Designing a nanobody against a bacterial DNA repair methyltransferase

How does a protein grip a surface that is partly oily and partly polar? This site on methylated-DNA--protein-cysteine methyltransferase, from a Magnetococcales bacterium, mixes leucines and isoleucines with glutamines and a glutamate. A binder gains by covering hydrocarbon, but pays for any polar group it strips of water and leaves without a partner.

The target sequence: MPLLKTKSGEISYQVKAGALTRLTWGNEYAKNCEDVNVSLELKNYFAGTLKKFNSKVEPEGTIFQKKVWQALLDIPYGTLVTYKDIAKKVNSHPRAVGGAVGKNPIPIIIPCHRVVGSNGALTGFSGGNGLPTKEILIQHEQQNINKEK

The starting nanobody: QVQLVESGGGLVQAGDSLTLSCAASGRTFSTYVMGWFRQHPGKEREFVASIWPITGSTYYADSVKGRFTISRDDVKNMVYLQMNSLKPEDTAVYYCAAIRFRNLPGNLENADYWGQGTQVTVSS

The two are predicted to dock like this:
């Protein structure tokens, strides 16, 4: 089953034509076909040994949303950037970027948790239990940034 | 005017316990990672403990794990460090610090605010 228990909560994911399209906290996609490579990468991410996902993503969205999500994929593991930084990268404004970040259909793998407000606030996270889940992901990466394998 | 003020330091015997307090004023720190750092004579400041604002998760240096406990009271805008089973090597000036998320995973010495420090001296 494409369903994993993690420190951030139970997650499920959807793969179509070899690419991730959705990831959510809960069992919504538990009856779908499992992709064993995606499951292994998620398991290794939460073990602290995987720093970069090789799983393909094909999120549905507008051209602008996809541009923002692609910019998120470039944020290194254990690194935090601001909405202003992303807005600069995609030639936009922080408010528009915040909207696109908040609509990320594949959290964790598209690392929207690595984006914070300029004042340091965690502002906005719709996955799991909201801001507590965002903090768990940030802390997980901080604790494991120097762990190998 | 933003301030962090430590208190509760002093001279104690090895094996004793001591509680440090950090009073914050001038702003609310309920969205900050709060921490304790210490500086041994002639050495650089080193990390002791941190407490995260949303989950309350705690993190400790290996040298104090199991002996020290960090806590926070966001209503009173206070941070505490309970130090048990104190050893002479715990002798240091202890500093309270407040760290915004945007400064992670930075050098922990880059905290946004620091207190003035309180001396803890542990005799043999």
């Amino acid at each position: 089953m494409p369903l994993l228990k993690t420190k951030s909560g139970e997650i499920s994911y959807q793969v179509k034509a070899g690419a991730l399209t959705r990831l959510t906290w809960g069992n919504e996609y538990a009856k779908n076909c499992e992709d064993v490579n995606v499951s292994l990468e998620l398991k290794n991410y939460f073990a602290g040994t995987l720093k970069k996902f090789n799983s393909k993503v094909e999120p549905e969205g507008t051209i602008f949303q996809k541009k923002v999500w692609q910019a998120l994929l470039d944020i290194p593991y254990g690194t935090l950037v601001t909405y202003k930084d992303i807005a600069k990268k995609v030639n936009s404004h922080p408010r528009a970027v915040g909207g696109a970040v908040g609509k990320n259909p594949i959290p964790i793998i598209i690392p929207c948790h690595r984006v914070v407000g300029s004042n340091g606030a965690l502002t906005g996270f719709s996955g799991g239990n909201g801001l507590p889940t965002k903090e768990i992901l940030i802390q997980h990466e901080q604790q494991n940034i120097n762990k190998e394998k | 005017q933003v301030q962090l003020v430590e208190s509760g330091g002093g001279l104690v015997q090895a094996g004793d316990s001591l509680t440090l307090s950090c009073a914050a004023s001038g702003r609310t720190f309920s969205t900050y990672v709060m921490g304790w750092f210490r500086q041994h004579p002639g050495k650089e400041r080193e990390f002791v403990a941190s407490i995260w604002p949303i989950t309350g998760s705690t993190y400790y240096a290996d040298s104090v794990k199991g002996r020290f406990t960090i806590s926070r009271d966001d209503v009173k805008n206070m941070v505490y460090l309970q130090m048990n089973s104190l050893k002479p090597e715990d002798t240091a000036v202890y500093y309270c610090a407040a760290i915004r998320f945007r400064n992670l995973p930075g050098n922990l010495e880059n905290a946004d605010y620091w207190g003035q420090g309180t001396q803890v001296t542990v005799s043999s």

Nothing here is measured in a laboratory: the structures are computed, and so is every verdict. Numbering runs sequentially along each chain, without any antibody scheme.

The nanobody's CDR2 loop lies against a helical stretch of the target, from Leu131 to Gln143, while CDR3 reaches toward the target's loops around Leu80 and Ser118. Each candidate mutates the parent, the best nanobody so far, and is compared with it.

What happens when we change arginine 102 to leucine in CDR3? Predicted binding is stronger. The arginine makes a hydrogen bond to the backbone of the target's Ser118, whereas the leucine nestles against the target's Leu80, Val81, Thr82, Val116 and Gly120. Covering this largely nonpolar patch appears to be worth more than the lost bond. This candidate becomes the parent.

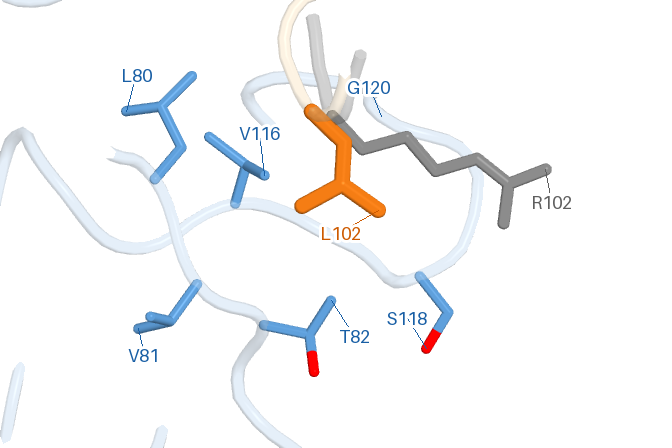
Arginine 102 to leucine near the target's Leu80, Val81, Thr82, Val116, Ser118 and Gly120, with the old side chain gray, the new one orange and target residues blue. Throughout, dashed lines are the polar contacts of just the one model drawn; the text follows the consensus of the predictions, so the two can differ.

What about glycine 56 to histidine in CDR2, together with phenylalanine 101 to tyrosine in CDR3? The calculation favors the pair. Position 56 only grazes the target's Glu135 before and after. The tyrosine keeps phenylalanine's contacts with the target's Leu122, Glu135 and Ile138, trades Gly120 for Leu80, and adds a hydrogen bond to Glu135. A hydroxyl meeting a carboxylate is a plausible source of the gain, but neither mutation is tried alone. Both pass into the parent.

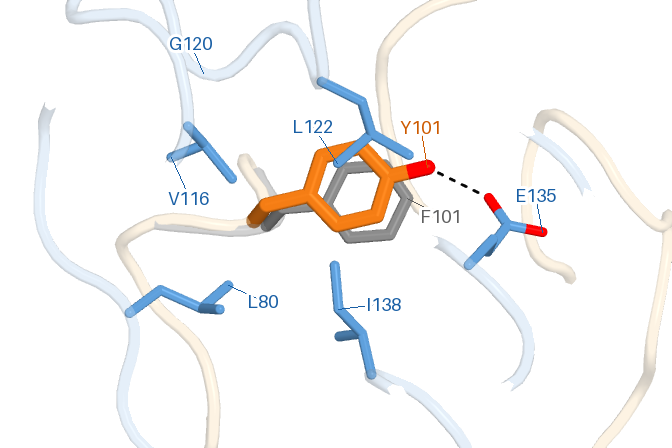
Phenylalanine 101 to tyrosine, with the target's Leu80, Leu122, Glu135 and Ile138.

How does the design fare with serine 57 to histidine in CDR2 and arginine 100 to aspartate in CDR3? It is predicted to bind far more weakly. The histidine retains serine's hydrogen bond to the target's Gln139 and also leans on that residue. Position 100 remains at the fringe, near the target's Asn119. Elsewhere, the binder's Tyr101 picks up the target's Gly120, and the binder's Leu102 loses the target's Leu80. The charge reversal or the bulkier ring could be responsible, but we cannot separate them. The parent stays.

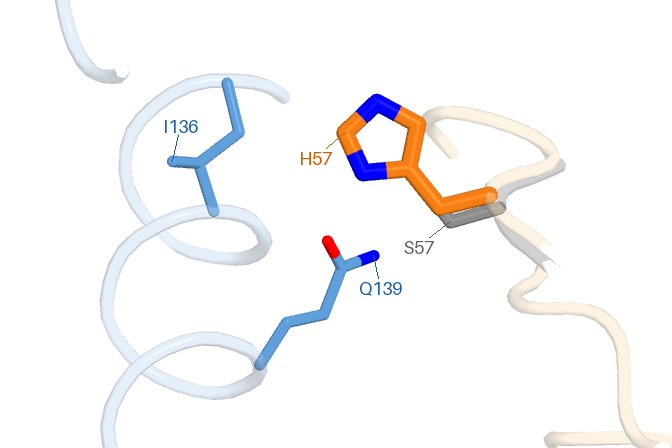
Serine 57 to histidine beside the target's Ile136 and Gln139.

And arginine 100 to glycine, by itself? Predicted binding is essentially unchanged, and we keep the parent. The arginine only brushes the target's Ser118 and Asn119, and glycine makes no lasting contact. The arginine thus seems dispensable, so its removal alone is unlikely to explain the previous result.

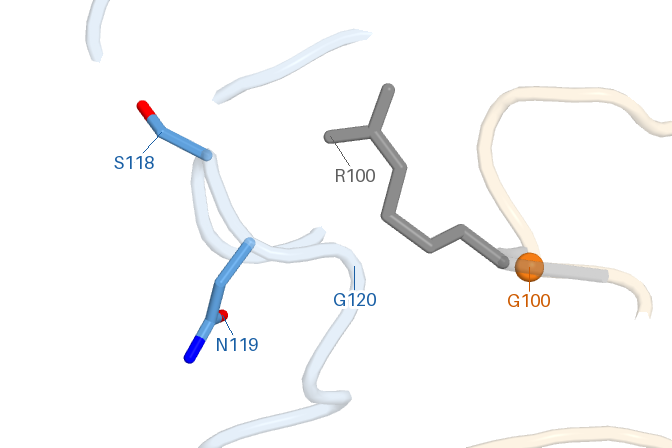
Arginine 100 to glycine near the target's Ser118, Asn119 and Gly120.

What does proline 53 to arginine do in CDR2? The calculation strongly disfavors it, and it is dropped. Either residue makes only glancing contact with the target's Glu135, so no salt bridge appears. The binder's Thr55 loses a hydrogen bond to the target's Gln139, while the binder's Leu104 gains a backbone hydrogen bond to the target's Gln142. Proline restricts the backbone, and may hold this loop in a useful shape.

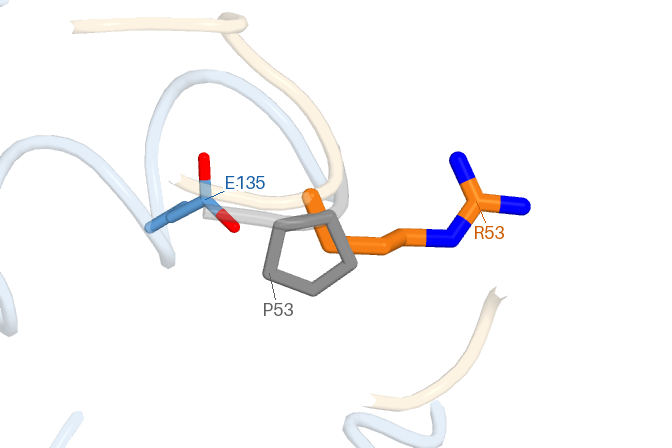
Proline 53 to arginine, with the target's Glu135.

Next door, what comes of isoleucine 54 to arginine? Predicted binding is much weaker. The isoleucine sits against the target's Leu122, Leu131, Pro132 and Glu135, and its backbone bonds to that glutamate. With arginine, no reliable placement emerges, so there are no new contacts to read. A long, charged side chain probably suits this mostly oily spot poorly. Isoleucine remains.

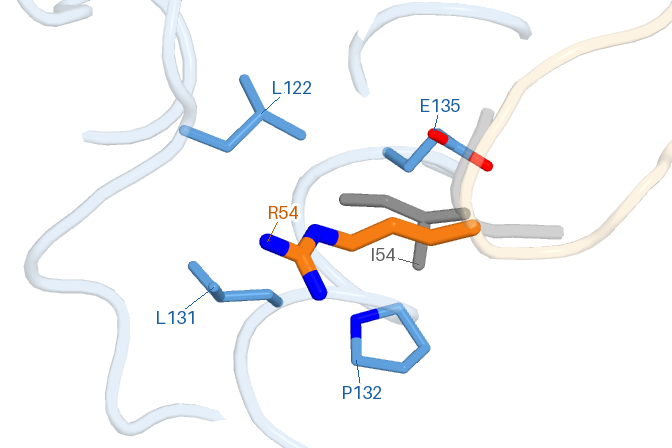
Isoleucine 54 to arginine among the target's Leu122, Leu131, Pro132 and Glu135.

Suppose we combine isoleucine 54 to serine with serine 57 to glutamine? This candidate is heavily disfavored by the calculation and set aside, its position on the target again uncertain. Serine offers little to replace isoleucine's hydrophobic contacts, and we cannot tell whether glutamine preserves the bond to the target's Gln139. Both replacements at 54 fit a need for nonpolar bulk, although here the second mutation may share the blame.

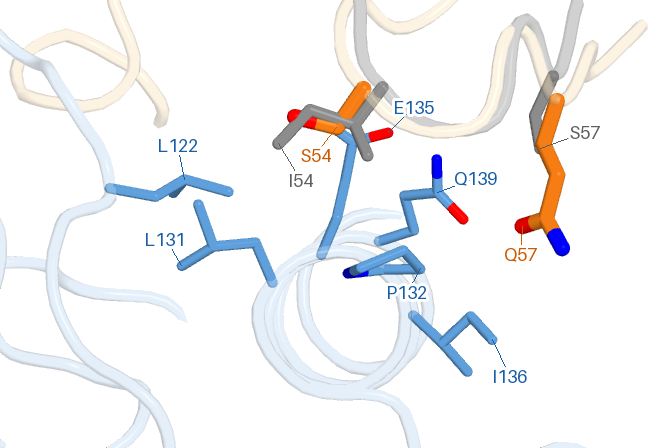
Isoleucine 54 to serine and serine 57 to glutamine, with the target's Leu122, Leu131, Pro132, Glu135 and Gln139.

What if we change proline 53 to serine? The nanobody is predicted to bind much more weakly, so proline stays. Where proline hardly meets the target's Glu135, serine forms a backbone hydrogen bond to it, and the contacts therefore do not explain the loss. With both a large and a small replacement disfavored, the likelier inference is that proline's ring shapes the loop.

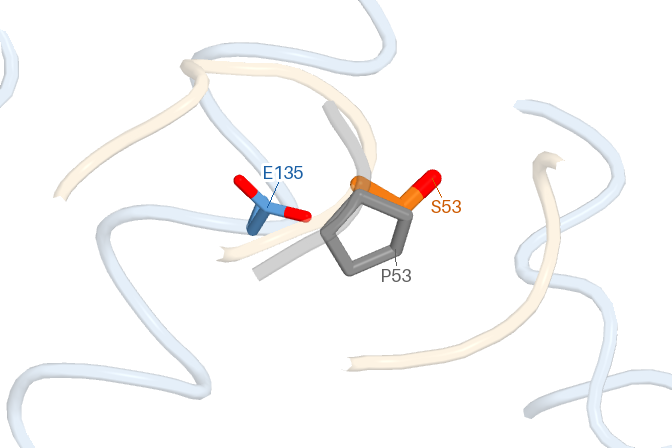
Proline 53 to serine, with the target's Glu135.

In CDR3, what follows from leucine 102 to glycine plus proline 105 to leucine? Predicted binding is far weaker, and neither is kept. Glycine gives up the snug fit on the nonpolar patch and merely skims the target's Leu80 and Gly120. At 105, light contacts with the target's Gly78, Gln142 and Ile145 give way to packing on Thr79, and the binder shifts on the target. The uncovered patch is a likely cause, though losing proline may also matter.

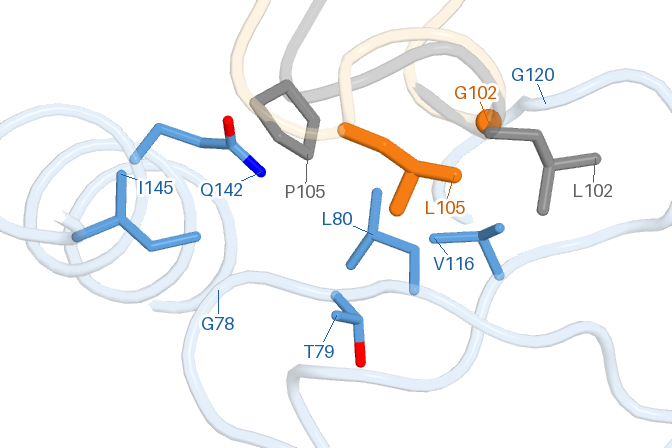
Leucine 102 to glycine and proline 105 to leucine, with the target's Gly78, Thr79, Leu80, Val116 and Gly120.

How is leucine 104 to phenylalanine, in the same loop, received? It is disfavored by the calculation, though less severely, and the parent stands. Both side chains rest on the target's Gln142, and the binder's Pro105 gains packing on the target's Ile145. The contacts offer no clear reason, but the ring finds no new partner for its extra bulk.

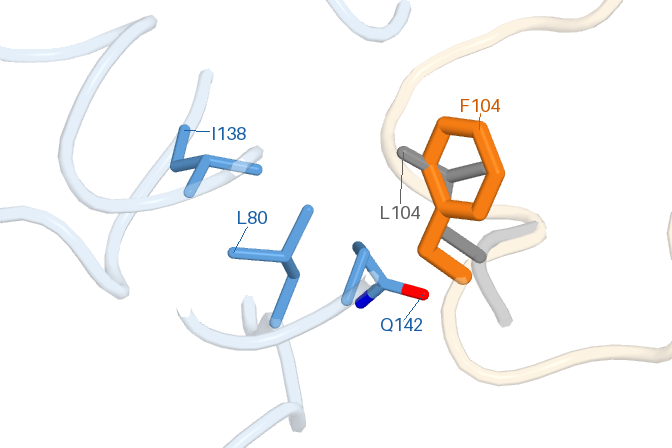
Leucine 104 to phenylalanine near the target's Leu80, Ile138 and Gln142.

Back in CDR2, what is the effect of threonine 55 to isoleucine? Predicted binding becomes much weaker. Threonine's hydroxyl bonds to the target's Glu135 and Gln139, which isoleucine cannot do. The new residue keeps the backbone bond to Glu135 and the contact with the target's Pro132, and reaches Ile136, while the binder's Pro53 settles against the target's Glu135. Extra packing apparently cannot repay polar groups deprived of their partner. We retain threonine.

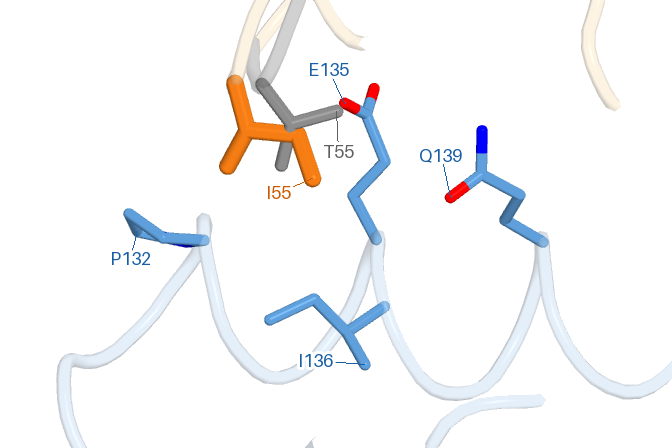
Threonine 55 to isoleucine, with the target's Pro132, Glu135, Ile136 and Gln139.

Where does serine 57 to asparagine leave us? The calculation is about indifferent, so the parent is unchanged. Asparagine preserves the hydrogen bond to the target's Gln139 and adds some packing on it. Either small polar residue seems adequate. Histidine keeps that bond too, but it and glutamine appear only in double mutants, so their own effects are unknown.

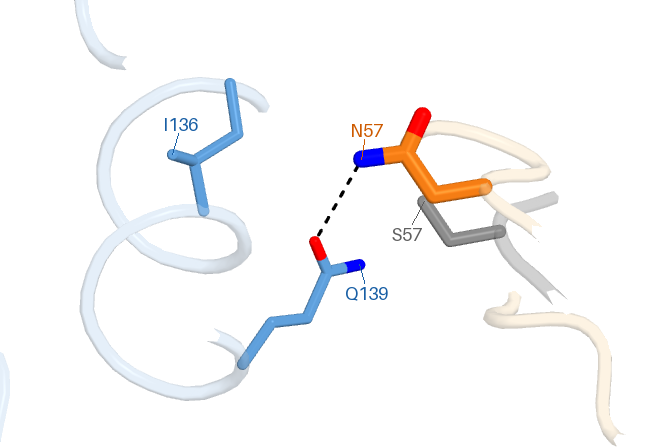
Serine 57 to asparagine beside the target's Ile136 and Gln139.

What of glycine 106 to leucine in CDR3? This candidate is predicted to bind more tightly, and becomes the parent. Neither residue makes sustained contact with the target, so the contacts cannot account for the gain. Replacing a flexible glycine might steady the loop, but that is conjecture.

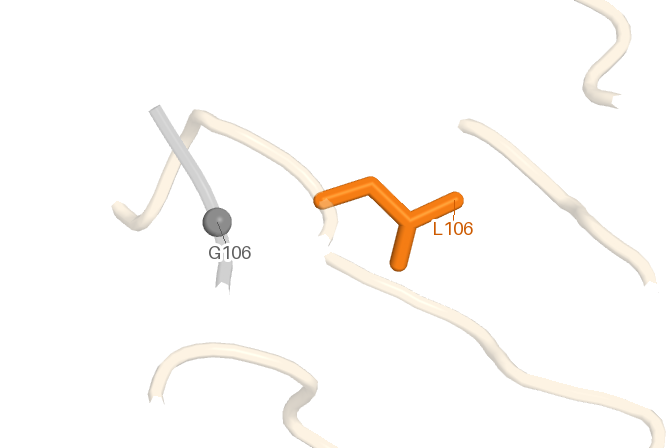
Glycine 106 to leucine, with no target residue close enough to be drawn.

What do proline 53 to arginine and tyrosine 101 to serine do together? The calculation strongly disfavors them, and neither is adopted. No dependable arrangement of the complex emerges. Serine lacks the ring that lies on the target's Leu122 and carries a hydroxyl out to Glu135. Yet arginine at 53 is very costly alone in an earlier parent, so we cannot gauge what losing tyrosine adds.

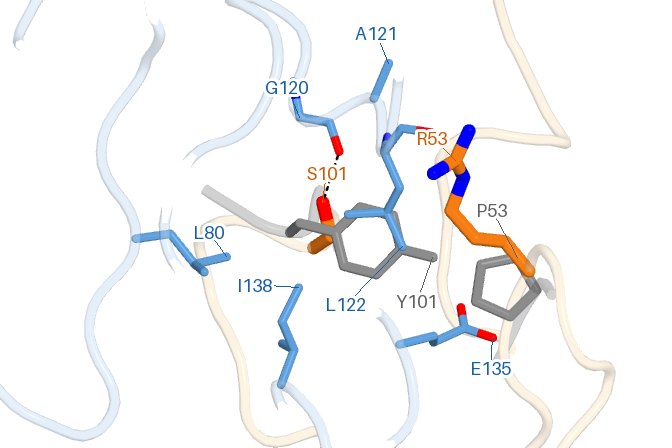
Tyrosine 101 to serine and proline 53 to arginine, with the target's Leu122, Glu135 and Ile138.

And if we change leucine 102 to aspartate? Predicted binding is far weaker, and leucine stays. Aspartate abandons the target's Leu80, Val81, Thr82 and Val116, and only brushes Ser118 and Gly120. The binder's Tyr101 and Leu104 pick up the target's Gly120 and Leu80 respectively, without rescuing it. Aspartate resembles leucine in shape but is charged, which suggests that this patch rewards hydrocarbon.

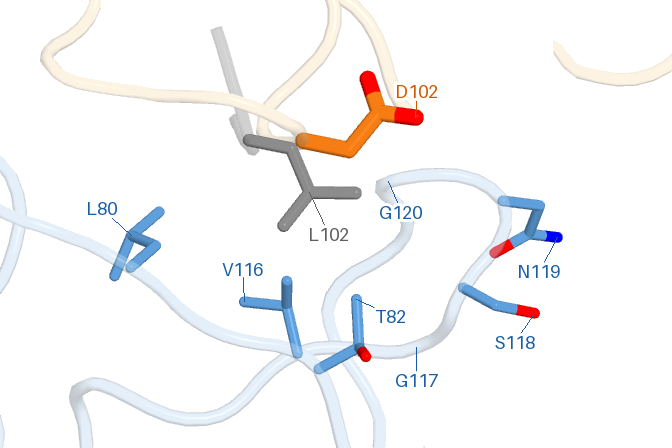
Leucine 102 to aspartate near the target's Leu80, Thr82, Val116, Ser118 and Gly120.

The best design overall carries glycine 56 to histidine, phenylalanine 101 to tyrosine, arginine 102 to leucine and glycine 106 to leucine. It is predicted to bind far more tightly than the starting nanobody, with a confidently modelled interface.

Its sequence: QVQLVESGGGLVQAGDSLTLSCAASGRTFSTYVMGWFRQHPGKEREFVASIWPITHSTYYADSVKGRFTISRDDVKNMVYLQMNSLKPEDTAVYYCAAIRYLNLPLNLENADYWGQGTQVTVSS

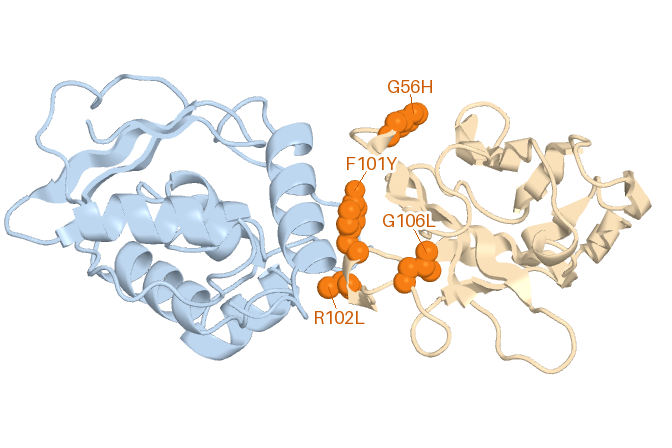
The final complex, with the target pale blue, the binder pale orange and side chains that differ from the start as orange spheres.

So what does this target want? The predictions favor aliphatic side chains in two places: the binder's Leu102 on the target's Leu80, Val81, Thr82 and Val116, and the binder's Ile54 on the target's Leu122, Leu131 and Pro132. They also favor partners for the target's Glu135 and Gln139: the hydroxyl of the binder's Thr55, serine or asparagine at 57, and probably tyrosine at 101. The binder's Trp52 and Tyr59 also meet the target's helical stretch, but go untested.

In the supporting loops, the predictions favor proline at 53, leucine over phenylalanine at 104 and leucine over glycine at 106. They argue against charge at 54 or 102, against trading the hydroxyl at 55 for hydrocarbon, and against replacing the proline at 53, even when the replacement gains a hydrogen bond.